The target was osmotically inducible protein C from Actinomycetes. Its binding site consisted of an exposed β-strand edge, the helix lying alongside it and the loops around them. The binder was a 69-residue miniprotein with a small β-sheet and a helix. All structures and effects described here were computed predictions, assessed at the interface, and none was measured.

Target sequence: MHIGSESVEGVFTPGELLKIALAACTGMSSDVPLSRRLGDDYSATVEVSGTADRENELYPELNEILRVDLSAMDPEAQQRLLTVVERAIDKVCTVGRTLKAGTAINLDIDVDA

Starting binder: HLKREFYYVDNNGTYMSVLILASGDLVAVFFFRPGVSEDSEEVKEAIREFAERAEREAEEAAKEAEEEQ

The predicted pose of the binder on its target:
């Protein structure tokens, strides 16, 4: 591996990076059930939105939408697949599970530069 | 203002393309099927559709702010 990412238009903020991490984790967590049914030749999108609460400096809510074309499947097959996908995301997405848990963060500030 | 980044990801010999878009409070990560390049029409369309969604969300937020006054 010799390719890092390069920004085309600029620098993402920390809040944007948080949303990117969640979106990527959800997408990767959905891949096994989606690819089993759709094959390796499919596309999907995960959108994450949320407005910062500037008074308390946090995101009180993040909303995800997974978009995938299932139009070739009948409605009953679509619904079964979506149930499996939701279950997989709930069990496997480490970023989403970490946020839901409210993980402890420990800070040490070292002033002996 | 629209931010974007495009990656090529090699996952055990499977070459994938990933597009990241951000505008306002909305972020989208696109996982494209193999063979999709940065210059493809699929990527261009994804950017246009995302920009339209981000604009709609900004308009809705502005309308809600006006109604609260």

In the starting model, the binder's third strand paired with the target's strand edge: binder V27, V29 and F31 made backbone hydrogen bonds to target V48, V46 and A44, respectively. Their side chains rested on the target helix between K19 and G27. Just before this strand, binder D25 hydrogen-bonded to target K19, G50 and T51. Binder I20 and A22 lay against target F12, while binder K3 and R53 formed salt bridges with target E16 and E47, respectively. Each trial edited the running best, initially this design, and was compared with it.

Trial 1 made the edits F30→K/P34→G, which together were predicted to stabilize the complex greatly. Position 30, on the third strand, lay against target T45 as either phenylalanine or lysine. In the following loop, proline had grazed target D40 and D41, and glycine grazed only D40.

The larger changes were nearby. Binder R33 gave up its contacts with target D41 and S43 and formed a salt bridge with target D31, while binder F31 reached target M28 and binder M16 reached D31. Glycine allows backbone angles that proline forbids, so it may have let the end of the strand settle against the helix, though neither edit was tested alone. Both were carried forward.

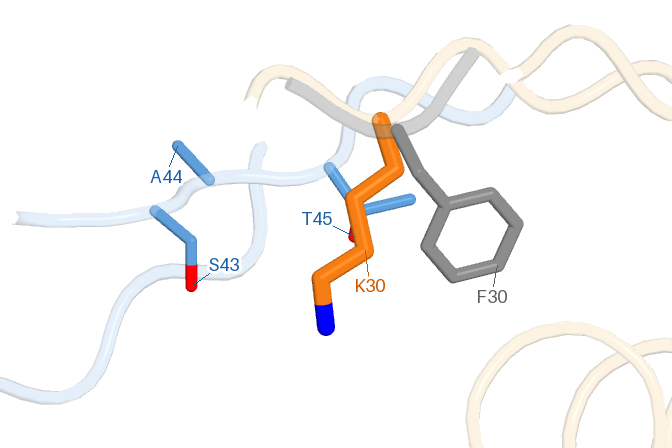
The F30→K edit beside target S43, A44 and T45, with the old side chain in gray, the new one in orange and target residues in blue. In every panel, a dashed line is a polar contact in that particular model; the discussion ignores those that don't recur across predictions.

Trial 2 introduced Y15→P, and the complex was predicted to become more stable. Neither residue at this second-strand position made steady contact with the target. Elsewhere, binder G34 gained a backbone hydrogen bond with target D40, and binder M16 lost its contact with target D31. Proline restricts the backbone and may have adjusted how the sheet sat, but any such effect was indirect. The edit joined the running best, in which binder R33 formed salt bridges with both target D31 and D40.

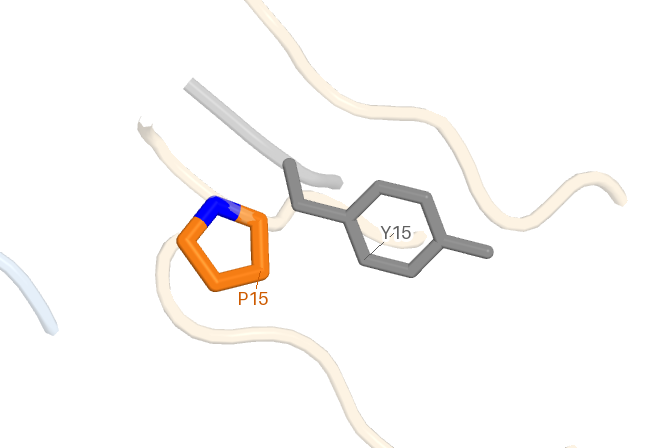
The Y15→P edit, with no target residue near enough to be drawn.

In trial 3, D25→N/F32→S left predicted stability about the same. Asparagine resembles aspartate in size and shape, and it kept the loop's hydrogen bonds to target K19, G50 and T51, which suggested that the negative charge was dispensable. On the third strand, F32 had only brushed target Y42 and S43, whereas serine hydrogen-bonded to S43, as did binder E42. The bond between binder G34 and target D40 disappeared, so gains and losses may have cancelled. The running best was unchanged.

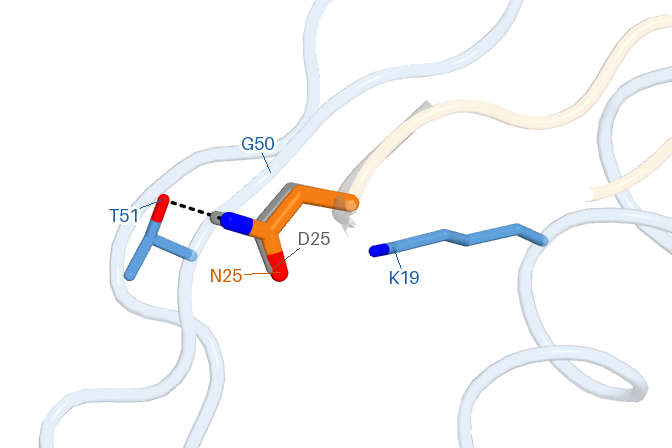
The D25→N edit with target K19, G50 and T51.

Trial 4 tested S37→E, with no appreciable predicted effect on the complex. Neither serine nor glutamate at this loop position made lasting contact with the target, so the added charge had no evident partner. The edit was not kept.

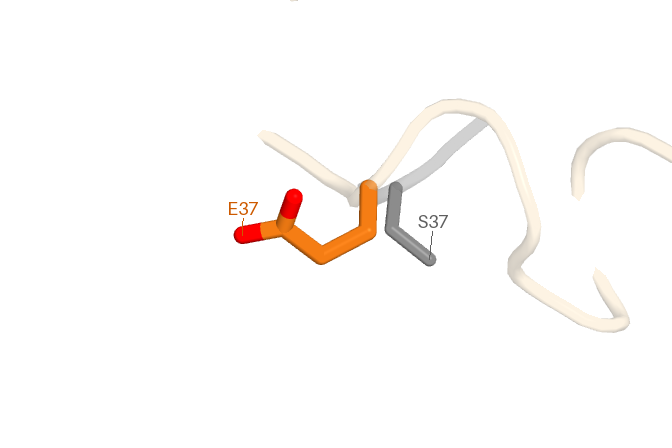
The S37→E edit, with no target residue within drawing range.

Trial 5 combined D25→T/V29→A and was predicted to destabilize the complex severely. The binder shifted its pose, and neither new residue held a steady contact. Position 25 lost its bonds to target K19, G50 and T51, while position 29 lost both its packing on target I20 and A23 and its backbone pairing with V46. Binder A22, F31 and R33 also lost contacts. Threonine's branched side chain may have suited the loop poorly, and alanine was probably too small to fill the valine's place against the helix. Their shares could not be separated, and both were dropped.

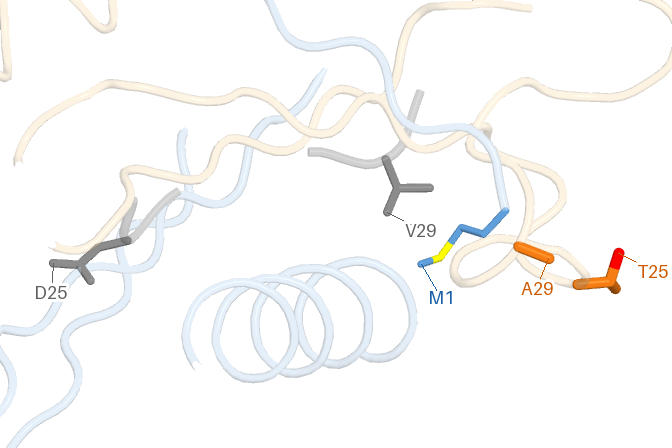
The V29→A and D25→T edits, with the old binder laid onto the new pose and target M1 drawn.

For trial 6, the edits were T14→V/A28→G, and the prediction was a less stable complex. Position 14, on the second strand, had no steady target contact before or after. A28, in the middle of the pairing strand, had lightly touched target T45, V46 and E47, and glycine still skimmed the latter two. So small a change in contacts explained little. Glycine generally favors β-strands poorly, however, and may have loosened this one. The running best stood.

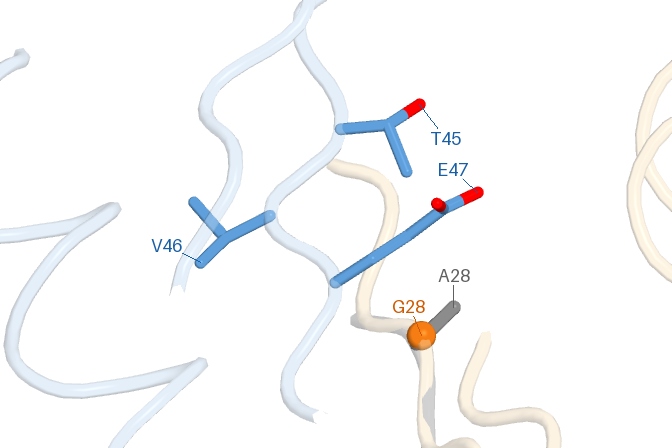
The A28→G edit next to target T45, V46 and E47.

Trial 7 reversed a charge with R53→E, and predicted stability barely moved. From the binder's helix, arginine had formed a salt bridge with target E47 while sitting close to the positive target R67. Glutamate bridged to R67 and sat close to the negative E47. With opposite charges side by side on the target, either choice apparently bought an attraction at the price of a repulsion. Arginine stayed.

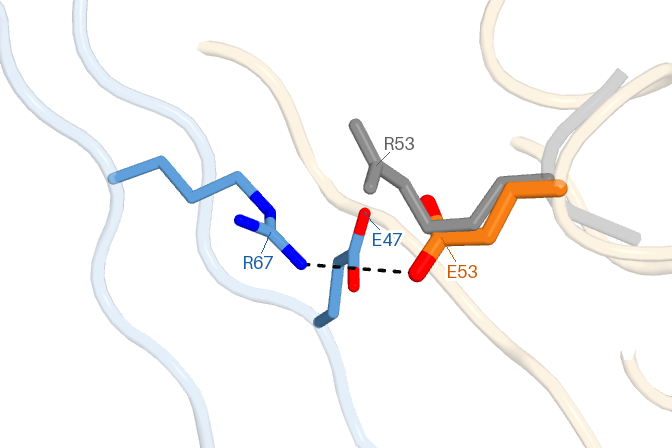
The R53→E edit with target E47 and R67.

Trial 8 applied T14→V alone, which was predicted neither to stabilize nor to destabilize the complex. The position again stayed clear of the target, although binder A28 settled more closely on target E47. The edit was not adopted, but it helped to interpret trial 6: since valine was harmless by itself, A28→G was the likelier cause of that loss.

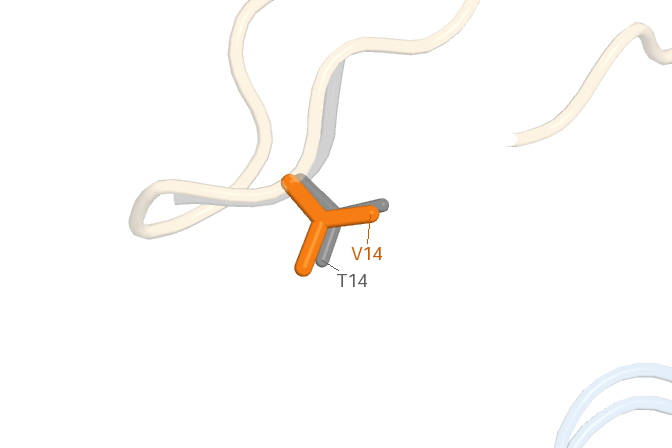
The T14→V edit, with no target residue close enough to show.

In trial 9, E57→R made little difference to predicted stability. Glutamate on the binder's helix had scarcely reached target S49, and the longer arginine hydrogen-bonded to it. Meanwhile, binder D25 lost its backbone bond to target G50 and its packing on T51. The new bond may simply have offset these losses, and the running best remained as it was.

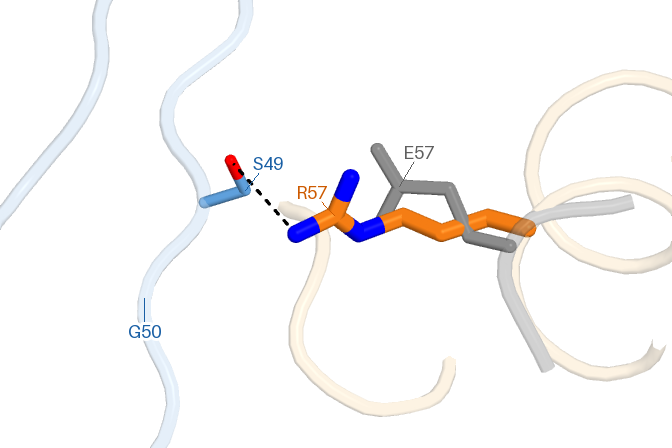
The E57→R edit near target S49 and G50.

Trial 10 tried E55→A, and the modelled complex was about as stable as before. Alanine suits a helix, but neither it nor the glutamate engaged the target from this helical position. The edit was left out.

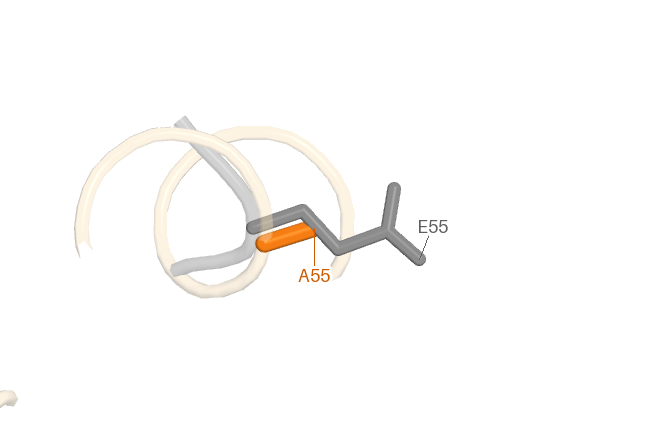
The E55→A edit, with no target residue in range to be drawn.

Trial 11 paired A22→F/F32→I, and a large destabilization was predicted. On the second strand, A22 had fitted against target F12 and E16. Phenylalanine kept those contacts and reached target I20, while isoleucine at position 32 made firmer contact with target S43.

Around the new ring, however, binder I20 lost target F12, and binder K3 traded its packing on target V11 and E16 for contacts with target S7, V8 and E9. This suggested that the ring had crowded its neighbors out of place, though a contribution from F32→I could not be excluded. Neither edit was retained.

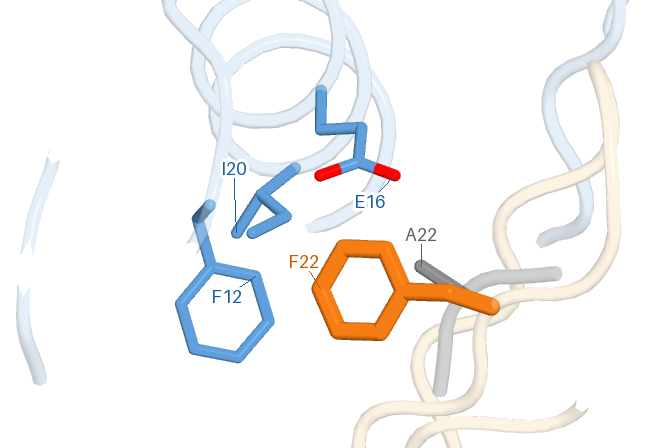
The A22→F edit among target F12, E16 and I20.

Trial 12 made the single edit R33→I, which was predicted to destabilize the complex sharply. At the end of the third strand, arginine had lain against target D31, S35, D40 and Y42, forming salt bridges with both aspartates. Isoleucine preserved the backbone bond to Y42 and still touched D40 and Y42, but lost the salt bridges and the reach to D31 and S35. A short, nonpolar side chain appeared to be a poor match for this acidic patch, and R33 was kept.

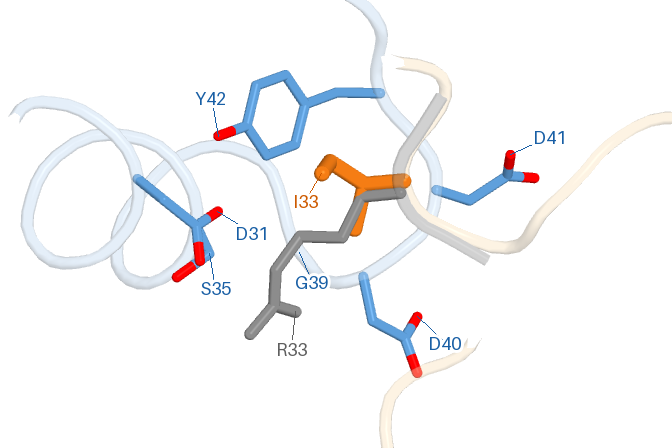
The R33→I edit with target D31, S35, D40 and Y42 among the surrounding residues.

With D25→M in trial 13, the complex was predicted to lose stability. Methionine retained the backbone bond to target K19 and touched T51, but the hydrogen bonds to target G50 and T51 were gone, as was the bond from binder G34 to target D40. The G50 and D40 bonds had each been lost in earlier trials without a net cost. That pointed to the T51 hydrogen bond, which both aspartate and asparagine made, as the more telling difference. The edit was discarded.

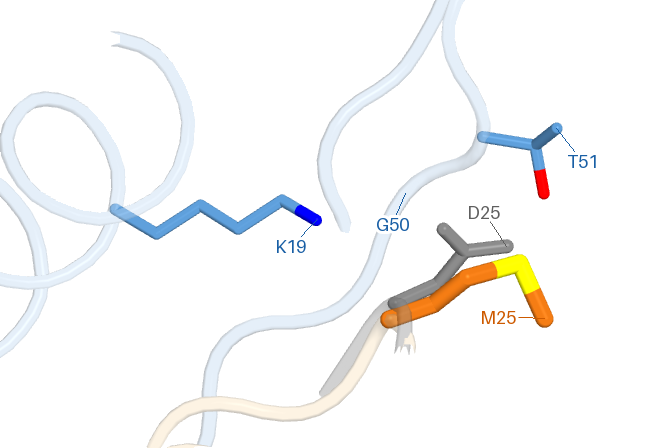
The D25→M edit beside target K19, G50 and T51.

Trial 14 brought together E5→R/R33→Y, for a predicted steep fall in stability. On the first strand, arginine kept the glutamate's contact with target F12 and added a salt bridge to target E9. Tyrosine at position 33 lay against target D31, D41 and Y42 and kept the backbone pairing, but it could not form salt bridges with D31 and D40. In light of trial 12, this loss of charge was the likelier cause, although the edits were not separated. Both were set aside.

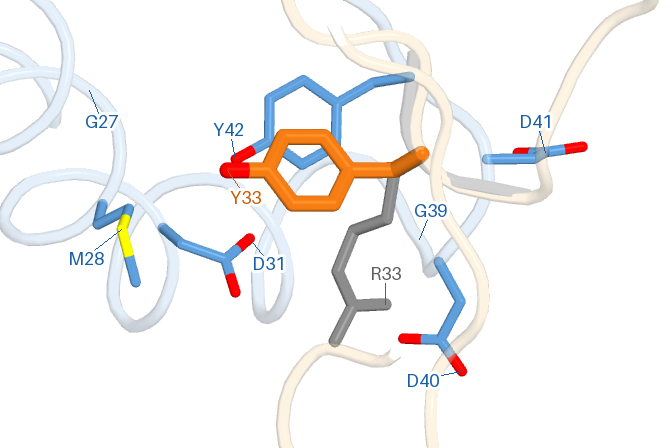
The R33→Y edit near target D31, D40, D41 and Y42.

Trial 15 tested V29→L/R33→Y, a combination predicted to destabilize the complex strongly. Tyrosine again touched target D31 and Y42 without replacing the salt bridges. Leucine kept the valine's contacts and extended to target A24, but binder F31 lost target A24 and M28, and binder K30 lost target T45. The larger leucine may have displaced the adjoining part of the strand, though the tyrosine could have accounted for much of the outcome. The running best did not change.

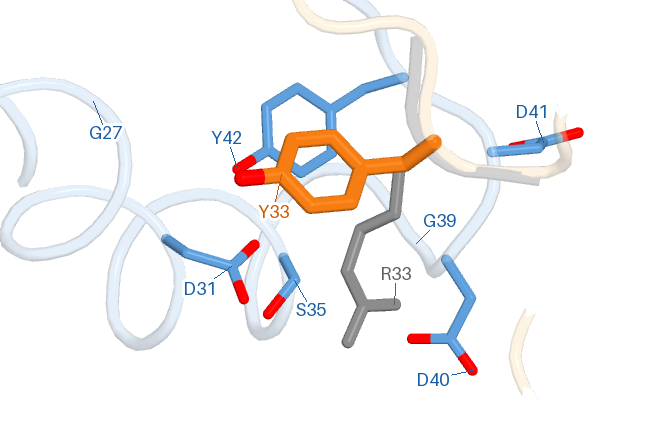
The R33→Y edit alongside target D31, S35, D40 and Y42.

In trial 16, L26→M/F31→S was predicted to leave the complex far less stable. At the start of the third strand, methionine only skimmed target E47, V48 and S49, just as leucine had. F31, by contrast, had covered target A24, G27 and M28, where the small alanine and glycine left room for a ring. Serine lost that packing and the backbone bond to target A44, and binder G34 also let go of target D40. Binder K30 gained a hydrogen bond to target T45, but removing the ring probably mattered more. Neither edit went forward.

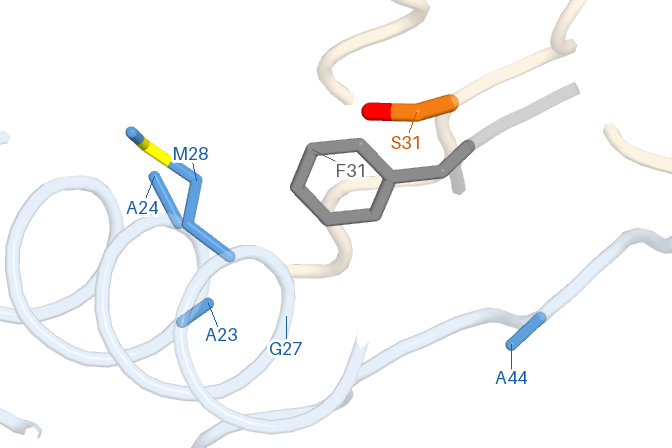
The F31→S edit facing target A23, A24, G27, M28 and A44.

Trial 17 introduced L26→R/K30→E, and here the prediction was a marked destabilization. Arginine replaced leucine's glancing contacts with a salt bridge to target E47 and packing on S49. Glutamate stayed against target T45 and added a hydrogen bond to it, while binder F32 gained contact with target S43 and binder R53 lost its packing on E47. These contacts did not explain so large a loss. Competition between the two arginines was possible, as was a cost of adding negative charge near an acidic surface. Both edits were dropped.

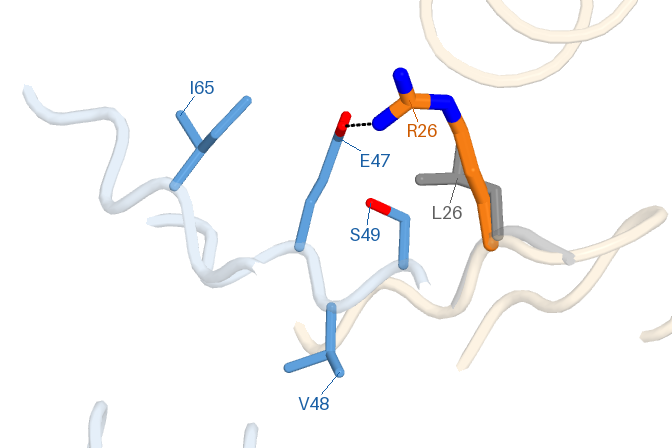
The L26→R edit with target E47, V48, S49 and I65.

Trial 18 made the edit R33→K, and predicted stability was essentially unchanged. Lysine kept the salt bridges to target D31 and D40 and the backbone bond to Y42, and it hydrogen-bonded to target S35. Set beside the isoleucine and tyrosine variants, this suggested that the position needed a long, positively charged side chain, with either basic residue serving. The running best kept its arginine.

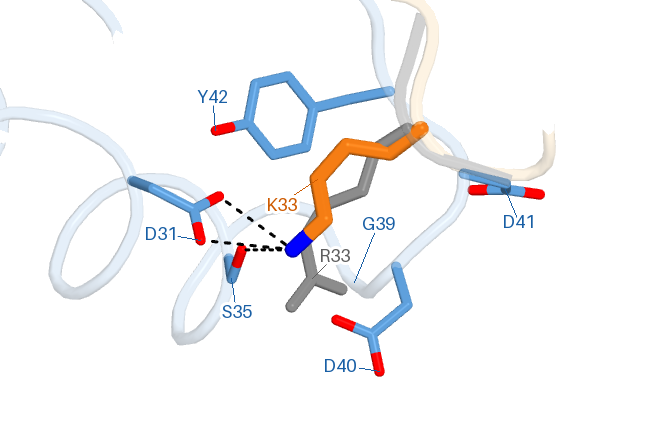
The R33→K edit amid target D31, S35, D40 and Y42.

The overall best design came from trial 2 and carried Y15→P/F30→K/P34→G. It was predicted to form a far more stable complex than the starting design, and its interface was modelled with confidence.

Final binder: HLKREFYYVDNNGTPMSVLILASGDLVAVKFFRGGVSEDSEEVKEAIREFAERAEREAEEAAKEAEEEQ

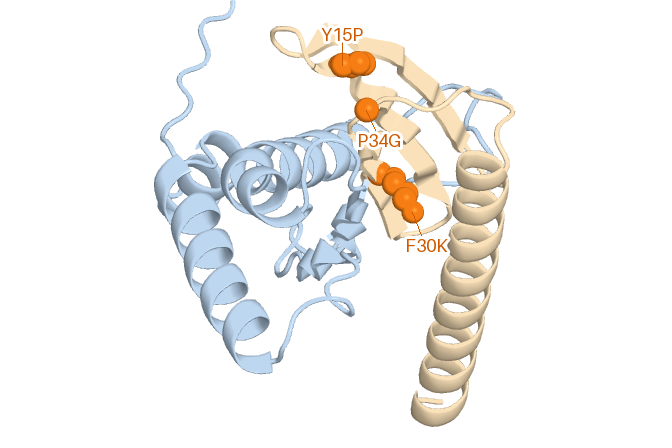
The whole final complex, with the target in pale blue, the binder in pale orange and the side chains that differ from the start as orange spheres.

For this target, the predictions favored a binder strand that paired with the edge from target Y42 to V48 and laid nonpolar side chains on the adjacent helix. Valines at binder positions 27 and 29 and the ring of F31 carried that packing. One end of the strand was best served by aspartate or asparagine at position 25, bonded to target T51. The other called for arginine or lysine at position 33, between target D31 and D40. The best design also had lysine at 30 and glycine at 34, which were favored as a pair, and proline at 15, which seemed to act indirectly. Its small A22 sat with binder K3 and I20 around target F12 and E16.

The clearest changes to avoid were a nonpolar replacement at position 33 and methionine at 25. Tyrosine at 33, glycine at 28, bulk at 22, resizing V29, shrinking F31 and the L26→R/K30→E combination were also disfavored, though each was seen only in a double edit. Edits at positions 14, 37 and 55, away from the target, brought no predicted gain, and neither did new polar contacts from positions 53 and 57, where each came with a loss.